Q: The target is a HEPN domain-containing protein from a Candidatus Bathyarchaeota archaeon.

Target sequence: MSNDKIVIKTKHGELSLEQLAEAQHGMAHLMKEVGERYHVLYYAARALNWKLAQYQLNQVIALFRIGATLRPKFTEDLNGFIKMHFHPMSEAIRAQDFTKNMDTPSSISCSQKTHPRCTT

Starting minibinder: SPSLLKLLAFHRVFYPLTRARFTNARLERRDLRSEIDRTGESPEVKKALKSAVKLFIRIFFGDDDDDFDDDFDDD

Co-folded model of the target and the binder:
């Protein structure tokens, strides 16, 4: 038992390596949807449609959280990715939406350029 | 902001993954790393992009992730 089969405890019980392979198949599907939604997120941001961008990022985050549940081995890595990258991105989108609502629809301000040559 | 630049840059690694034919995770990882190196992104953003690719490939193709080549070059 312990040597023939590696099992992983999850919130919903134990998973064998075979069950993890089956869940990984579902993870691949989830990540394809992540990519599709990120594609919409990218173009929404390019179009200054910050509400759509925020919606799609929230969906990407939700898909990451589902993945963190399906693969307990990667729960900390996926949650860490959300904290390190997606939460700050969500804050940046909110800041862009705020700036757009201030009647400055120009997509560029000096504080939002990270290139060394921001001269305002 | 740095986060907005990263948001836009991450499209490069997320979009190809959705269209990648996952016949060989190592090959897909190499292609994406090479593409990241060709961008004009800052070194810090490039590093974040590469870490994301490595993590996602490991998650989706765990059997290929046991191939130590991933750990060879990242730091």
């Amino acid at each position: 038992m312990s040597n023939d089969k590696i099992v992983i405890k999850t919130k919903h019980g134990e998973l064998s390596l075979e069950q993890l392979a089956e869940a990984q198949h579902g993870m691949a599907h989830l990540m394809k949807e992540v990519g599709e939604r990120y594609h919409v997120l990218y173009y929404a941001a390019r179009a200054l449609n910050w509400k759509l961008a925020q919606y799609q990022l929230n969906q990407v985050i939700a898909l990451f959280r589902i993945g963190a549940t399906l693969r307990p081995k990667f729960t900390e890595d996926l949650n860490g990715f959300i904290k390190m990258h997606f939460h700050p991105m969500s804050e940046a989108i909110r800041a862009q939406d705020f700036t757009k609502n201030m009647d400055t629809p120009s997509s560029i301000s000096c504080s939002q350029k990270t290139h060394p040559r921001c001269t305002t | 902001s740095p986060s907005l630049l990263k948001l836009l840059a991450f499209h490069r690694v997320f979009y190809p993954l959705t269209r990648a034919r996952f016949t060989n995770a190592r090959l897909e990882r190499r292609d994406l790393r090479s593409e990241i190196d060709r961008t004009g992104e800052s070194p810090e953003v490039k590093k974040a992009l590469k870490s994301a690719v490595k993590l996602f490939i490991r998650i989706f193709f765990g059997d290929d992730d046991d191939d130590f080549d991933d750990d060879f070059d990242d730091d």

A: Every structure and outcome here is a computed prediction, with no binding measurements behind it.

Q: The first step edits the binder with L7Y. Is that predicted to favour or disfavour binding?

A: It is predicted to disfavour binding. Leu7, in binder helix 1, nestles against the target's Leu41, Met89 and Ile93. Tyrosine keeps the backbone hydrogen bond to target Tyr38 but trades Leu41 and Ile93 for His85 and Pro88, while binder Lys6 loses its hydrogen bond to His85. The ring probably fits this greasy recess poorly. The starting design remains the parent, the best so far.

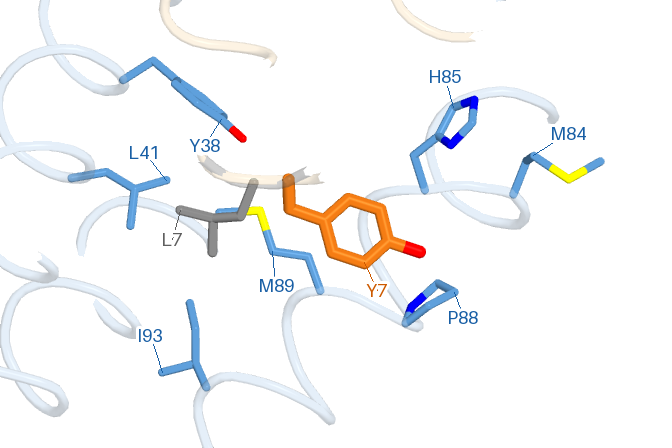
L7Y near target Tyr38, Leu41, His85, Pro88, Met89 and Ile93, with the old side chain gray, the new one orange and target residues blue. These views use one predicted model apiece and draw its polar contacts as dashes; the text follows the consensus of the predictions, so the two can differ.

Q: Do F10Y and I59E together reduce the predicted affinity?

A: Yes, they reduce it, so neither is kept. In helix 1, Tyr10 retains phenylalanine's contacts and adds a hydrogen bond to target His85. In helix 3, Glu59 gains a salt bridge with target Arg71 but still lies against Met27 and Phe74. Placing a charge on that nonpolar surface may cost more than the new bonds repay, though either edit could be responsible.

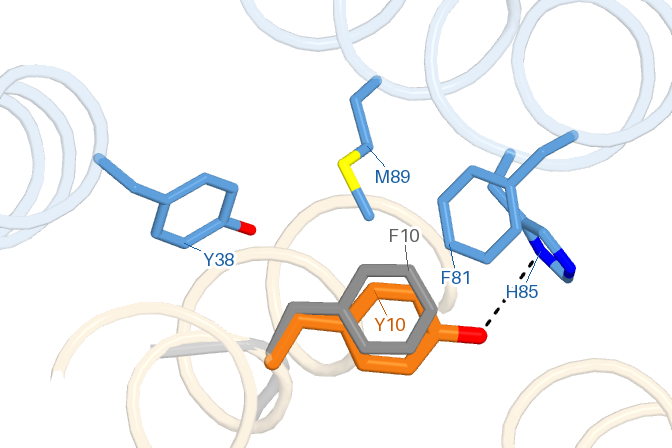
F10Y beside target Tyr38, Phe81, His85 and Met89.

Q: How would A48S with G62D change the interaction?

A: They would strengthen it in the model, and this becomes the parent. Both lie in helix 3. Binder residue 48 only grazes target His85, before and after. Gly62 has no lasting contact, whereas Asp62 forms a salt bridge with target Lys73 and rests against Phe74. That charge pairing is the likelier explanation, although it is not tested alone.

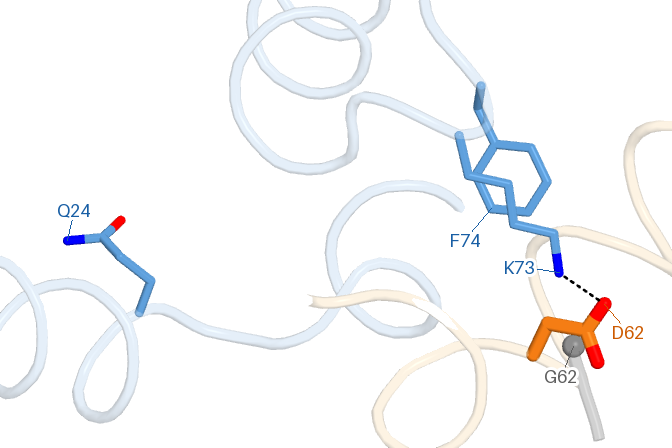
G62D with target Gln24, Lys73 and Phe74.

Q: Are F14W and I59L predicted to be beneficial, detrimental or neutral?

A: Detrimental, so the parent stands. Phe14, in helix 1, lies among the target's Val34, Tyr38, Phe64, Phe81 and Phe86. Tryptophan gains Gly35 but loses Phe81, and binder Leu17 and Phe56 both leave target Met31. Leu59 touches the same residues as isoleucine. The larger ring may disturb the surrounding fit, but leucine's shape could also matter.

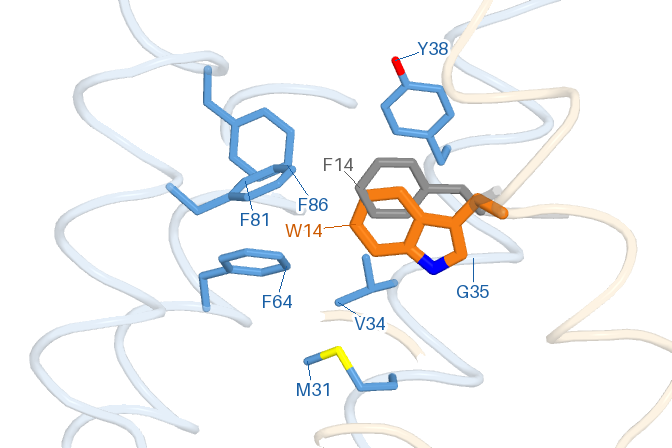
F14W among target Val34, Gly35, Tyr38, Phe64, Phe81 and Phe86.

Q: Does the model suggest S3P favours or disfavours binding?

A: It does neither appreciably, and the parent keeps serine. Ser3 touches target Pro88, and proline adds Ala92. Proline is often tolerated at the start of a helix, as here in helix 1, but the extra contact brings no clear gain.

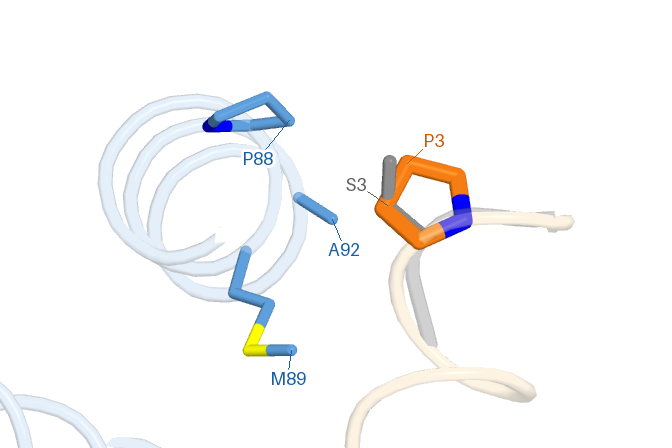
S3P near target Pro88, Met89 and Ala92.

Q: Are F56L and D67S expected to reduce affinity?

A: Yes, and both are dropped. Phe56, in helix 3, presses against the target's Met31, Phe64 and Phe81, while leucine only brushes the first two. Ser67, in helix 4, gives up aspartate's faint contact with target Lys73. Underfilling the hydrophobic space at binder position 56 seems the larger loss, though removing a negative charge may contribute.

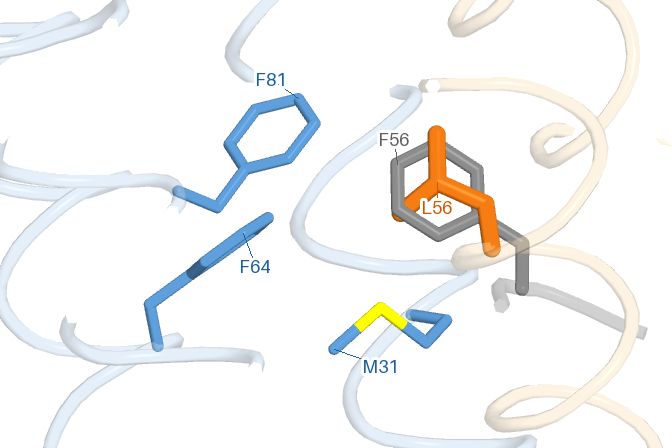
F56L with target Met31, Phe64 and Phe81.

Q: What would L7I with L55Y do to the interaction?

A: They would greatly weaken it, by prediction, and are discarded. Ile7 keeps leucine's contacts and adds target Ala45. In helix 3, Tyr55 lies against target Phe81, whereas leucine touches Asp77. Meanwhile binder Phe14 loses target Val34, and binder Leu17 loses Met31 and Gly35. Helix 1 appears to settle differently, but which edit causes this is unclear.

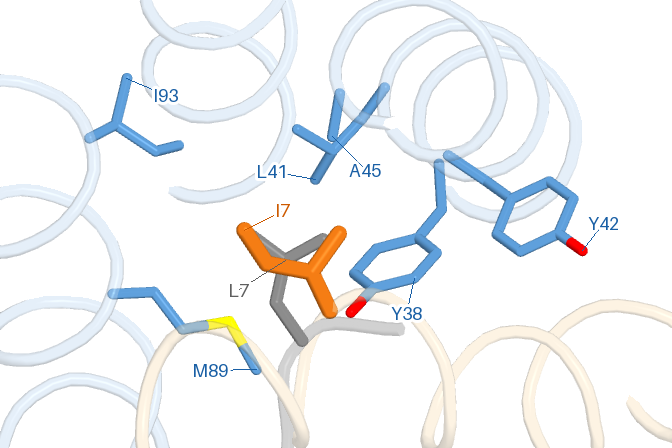
L7I amid target Tyr38, Leu41, Tyr42, Ala45, Met89 and Ile93.

Q: Which label fits the prediction for L8V with D62P?

A: Detrimental, leaving the parent unchanged. Binder residue 8, in helix 1, touches target Tyr42 either way. Pro62 loses the salt bridge to target Lys73 and the contact with Phe74, and binder Phe56 leaves target Phe64 and Phe81. Proline removes a charge and can distort a helix, which makes it the likelier cause.

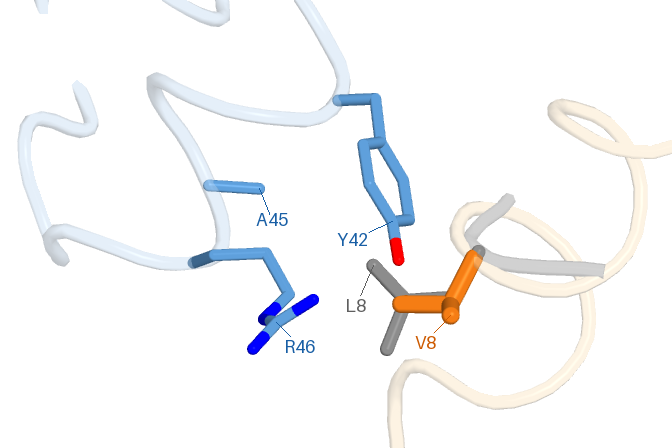
L8V beside target Tyr42, Ala45 and Arg46.

Q: Do L4F and R58Y favour or disfavour predicted binding?

A: They strongly disfavour it, and neither carries forward. Leu4, early in helix 1, meets the target's Trp50, Ala92 and Gln96; phenylalanine keeps only Trp50 and adds Ala45. In helix 3, Tyr58 still touches target Phe74 but cannot replace arginine's salt bridge to Asp77. Binder Phe14 also loses target Val34 and Phe64. Poorer fit and lost charge pairing may both contribute.

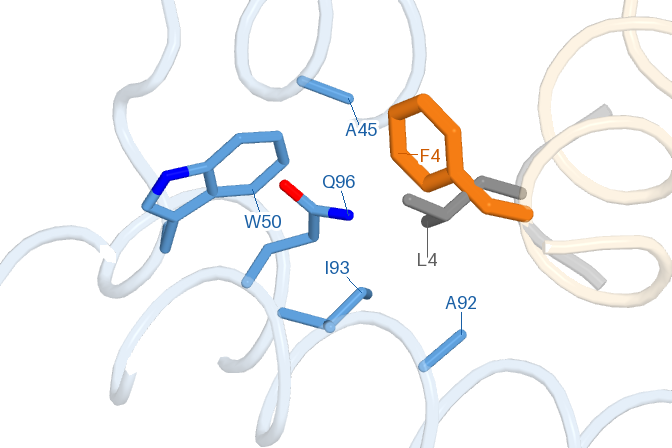
L4F near target Ala45, Trp50, Ala92, Ile93 and Gln96.

Q: Does F60K lower the computed affinity?

A: No, it raises it, giving a new parent. Binder residue 60, in helix 3, touches target Ala28 as either phenylalanine or lysine, so the contacts do not explain the gain. Perhaps this spot is exposed enough to suit a flexible, water-friendly side chain.

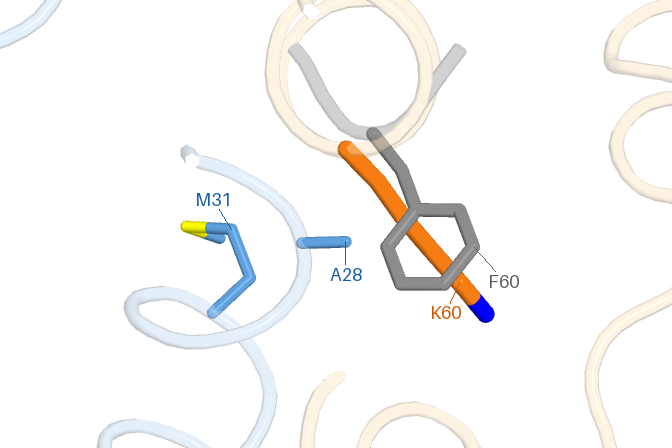
F60K next to target Ala28 and Met31.

Q: How would L4I alter the modelled interaction?

A: It likely wouldn't change it, so leucine stays. Ile4 retains the target's Trp50, Ala92 and Gln96 and adds Ile93, while binder Ser3 slips off target Pro88. This site seems to accept either aliphatic shape.

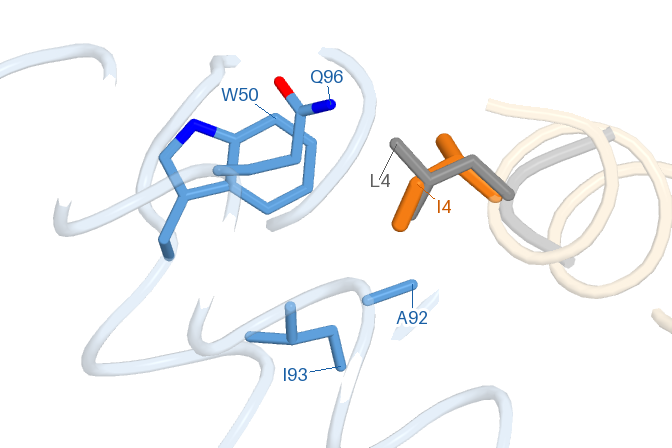
L4I with target Trp50, Ala92, Ile93 and Gln96.

Q: Is Y15N with I59K expected to be beneficial, detrimental or neutral?

A: Highly detrimental, and the parent stands. In helix 1, Asn15 loses tyrosine's contact with target His39. Ile59 fills a patch formed by the target's Met27, Met31, Phe74 and Leu78, whereas lysine makes no stable contact. A charge probably suits that oily patch poorly, although the two losses cannot be separated.

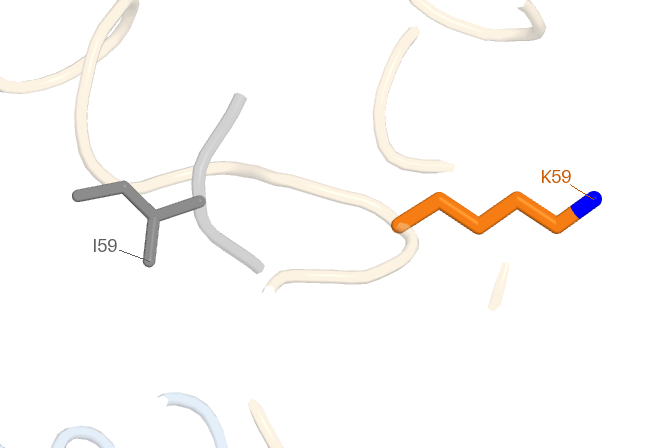
I59K, with the old binder overlaid on the new pose and no target residue near enough to be drawn.

Q: Would K60M and D63E favour or disfavour binding?

A: Neither, in the model, so they are not adopted. Met60 adds target Met31 to the Ala28 contact. Asp63, also in helix 3, hydrogen-bonds to the backbone of target Met27 and Ala28 and forms a salt bridge with Arg71. Glutamate exchanges these for a backbone hydrogen bond with target Lys73. Gains and losses may cancel, or these contacts may matter little.

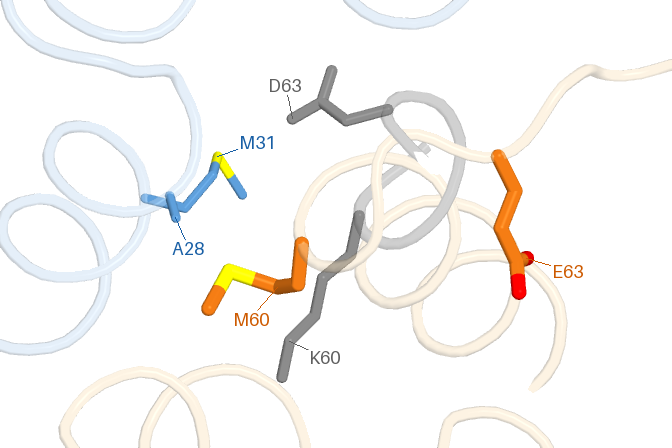
D63E and K60M, with the old binder overlaid on the new pose and target Ala28 and Met31 drawn.

Q: Do H11K and F14V reduce the predicted affinity?

A: Yes, so both are dropped. His11, in helix 1, hydrogen-bonds to target His39; lysine bonds to Tyr43 instead, keeping Tyr42 and adding Tyr38. Val14 still touches target Val34 and Tyr38 but cannot reach Phe64, Phe81 or Phe86. Leaving that aromatic cluster unfilled is a plausible cost, alongside the lost His39 bond.

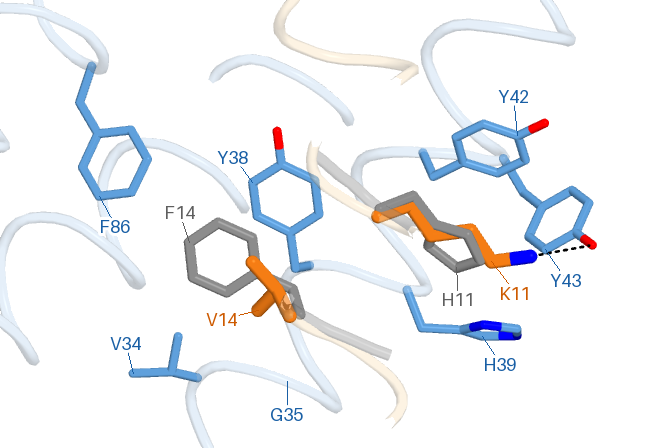
F14V and H11K near target Val34, Tyr38, His39, Tyr42, Tyr43 and Phe86.

Q: How would L8V affect the interaction when paired with F10I?

A: The pair is predicted to weaken it sharply and is discarded. Val8 again keeps target Tyr42. Ile10 holds target Tyr38 and His85 but loses Phe81 and Met89, suggesting that a flat ring spans this site better. Still, L8V appears in both this step and an earlier weakened design, so it may share the blame.

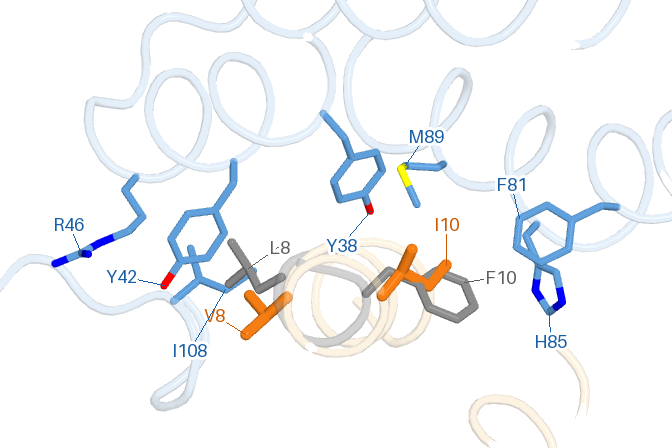
F10I and L8V with target Tyr38, Tyr42, Arg46, Phe81, His85 and Met89.

Q: What label does the model give I59W?

A: Detrimental, so isoleucine stays. Trp59 keeps all of isoleucine's partners and also reaches the target's Leu30, Phe64 and Gly67. Touching more does not help here, perhaps because the bulky ring crowds a site suited to a compact side chain.

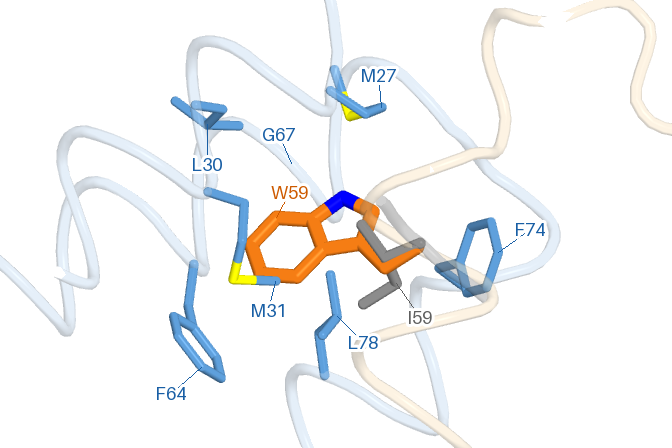
I59W among target Met27, Leu30, Met31, Phe64, Gly67, Phe74 and Leu78.

Q: Are F10W and F56Y expected to favour or disfavour binding?

A: They are expected to disfavour it strongly, and the parent stands. Trp10 touches the same target residues as phenylalanine. Tyr56 keeps target Met31 but loses Phe64 and Phe81. Its hydroxyl may be unwelcome among those nonpolar rings, though tryptophan's bulk could also interfere.

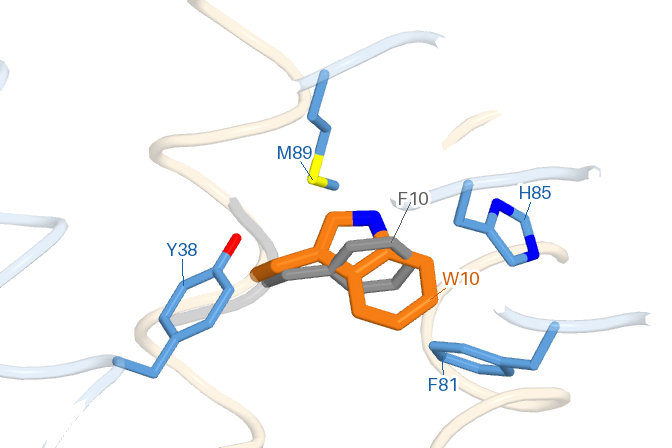
F10W beside target Tyr38, Phe81, His85 and Met89.

Q: Does L55F reduce affinity in the model?

A: Yes, and leucine is retained. Phe55 keeps the contact with target Asp77 and adds Leu78, so the contacts offer no clear reason. Since tyrosine here also belongs to a weaker design, an aromatic ring may be too bulky for this position.

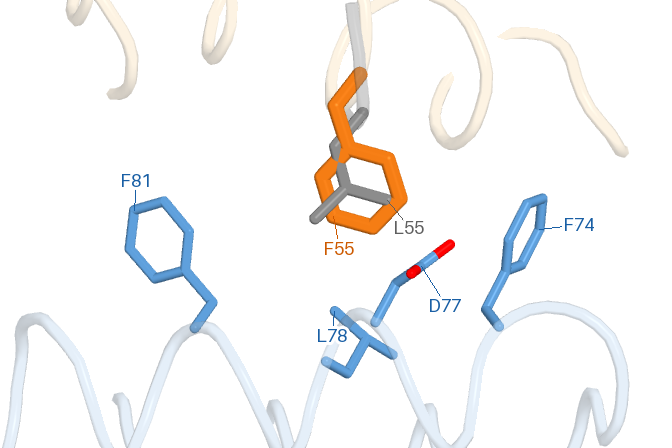
L55F near target Phe74, Asp77, Leu78 and Phe81.

Q: How would T18S with I59V change the interaction?

A: They are predicted to strengthen it, and this becomes the parent. In helix 1, Ser18 keeps target Gly35 and trades Glu36 for Lys32. Val59 gives up target Met27 but holds Met31, Phe74 and Leu78. Binder Leu55 gains target Leu78 and Phe81, although binder Phe14 loses Val34 and binder Phe56 loses Phe64. Smaller side chains may let the helices seat better, but neither edit can be credited alone.

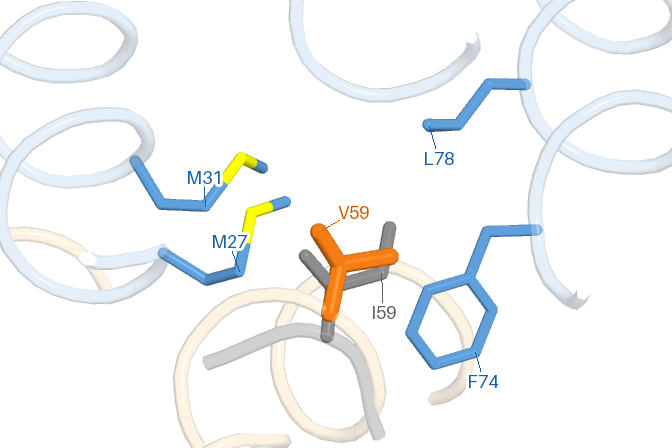
I59V with target Met27, Met31, Phe74 and Leu78.

Q: Which design is best overall?

A: The one carrying T18S, A48S, I59V, F60K and G62D. It is predicted to bind far better than the start, with a confidently modelled interface.

Final sequence: SPSLLKLLAFHRVFYPLSRARFTNARLERRDLRSEIDRTGESPEVKKSLKSAVKLFIRVKFDDDDDDFDDDFDDD

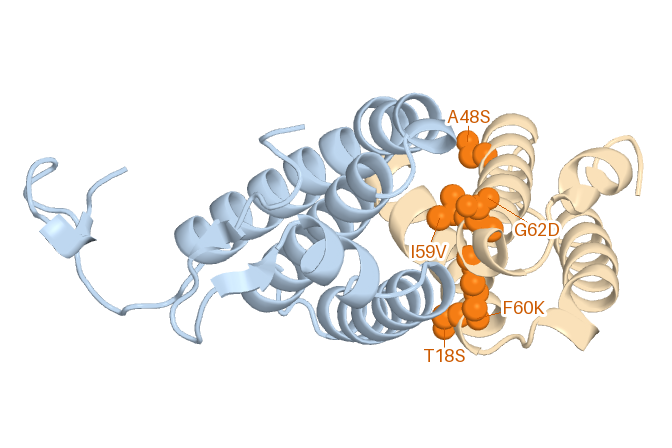
The whole final complex, with the target pale blue, the binder pale orange and side chains that differ from the start as orange spheres.

Q: What does this target want from a binder?

A: The predictions favour a close hydrophobic fit from binder helices 1 and 3. In helix 1, that means leucine or isoleucine at position 4 against target Trp50, leucine at 7 against Leu41, Met89 and Ile93, and phenylalanines at 10 and 14 against Tyr38 and Phe81. Binder Lys6 and His11 supply hydrogen bonds to target His85 and His39.

In helix 3, they favour leucine at 55, phenylalanine at 56 and a compact aliphatic residue at 59, facing target Met31, Phe74 and Leu78. Charges fit around that core: binder Arg58 pairs with target Asp77, and binder Asp62 with Lys73 and Arg71. At binder position 60, lysine fares better than phenylalanine.

The clearest things to avoid are the larger rings tried alone at binder positions 7, 55 and 59. Paired edits also caution, less certainly, against charge at 59, proline at 62 and replacing the phenylalanines at 10, 14 and 56. Extra contacts alone do not ensure stronger predicted binding.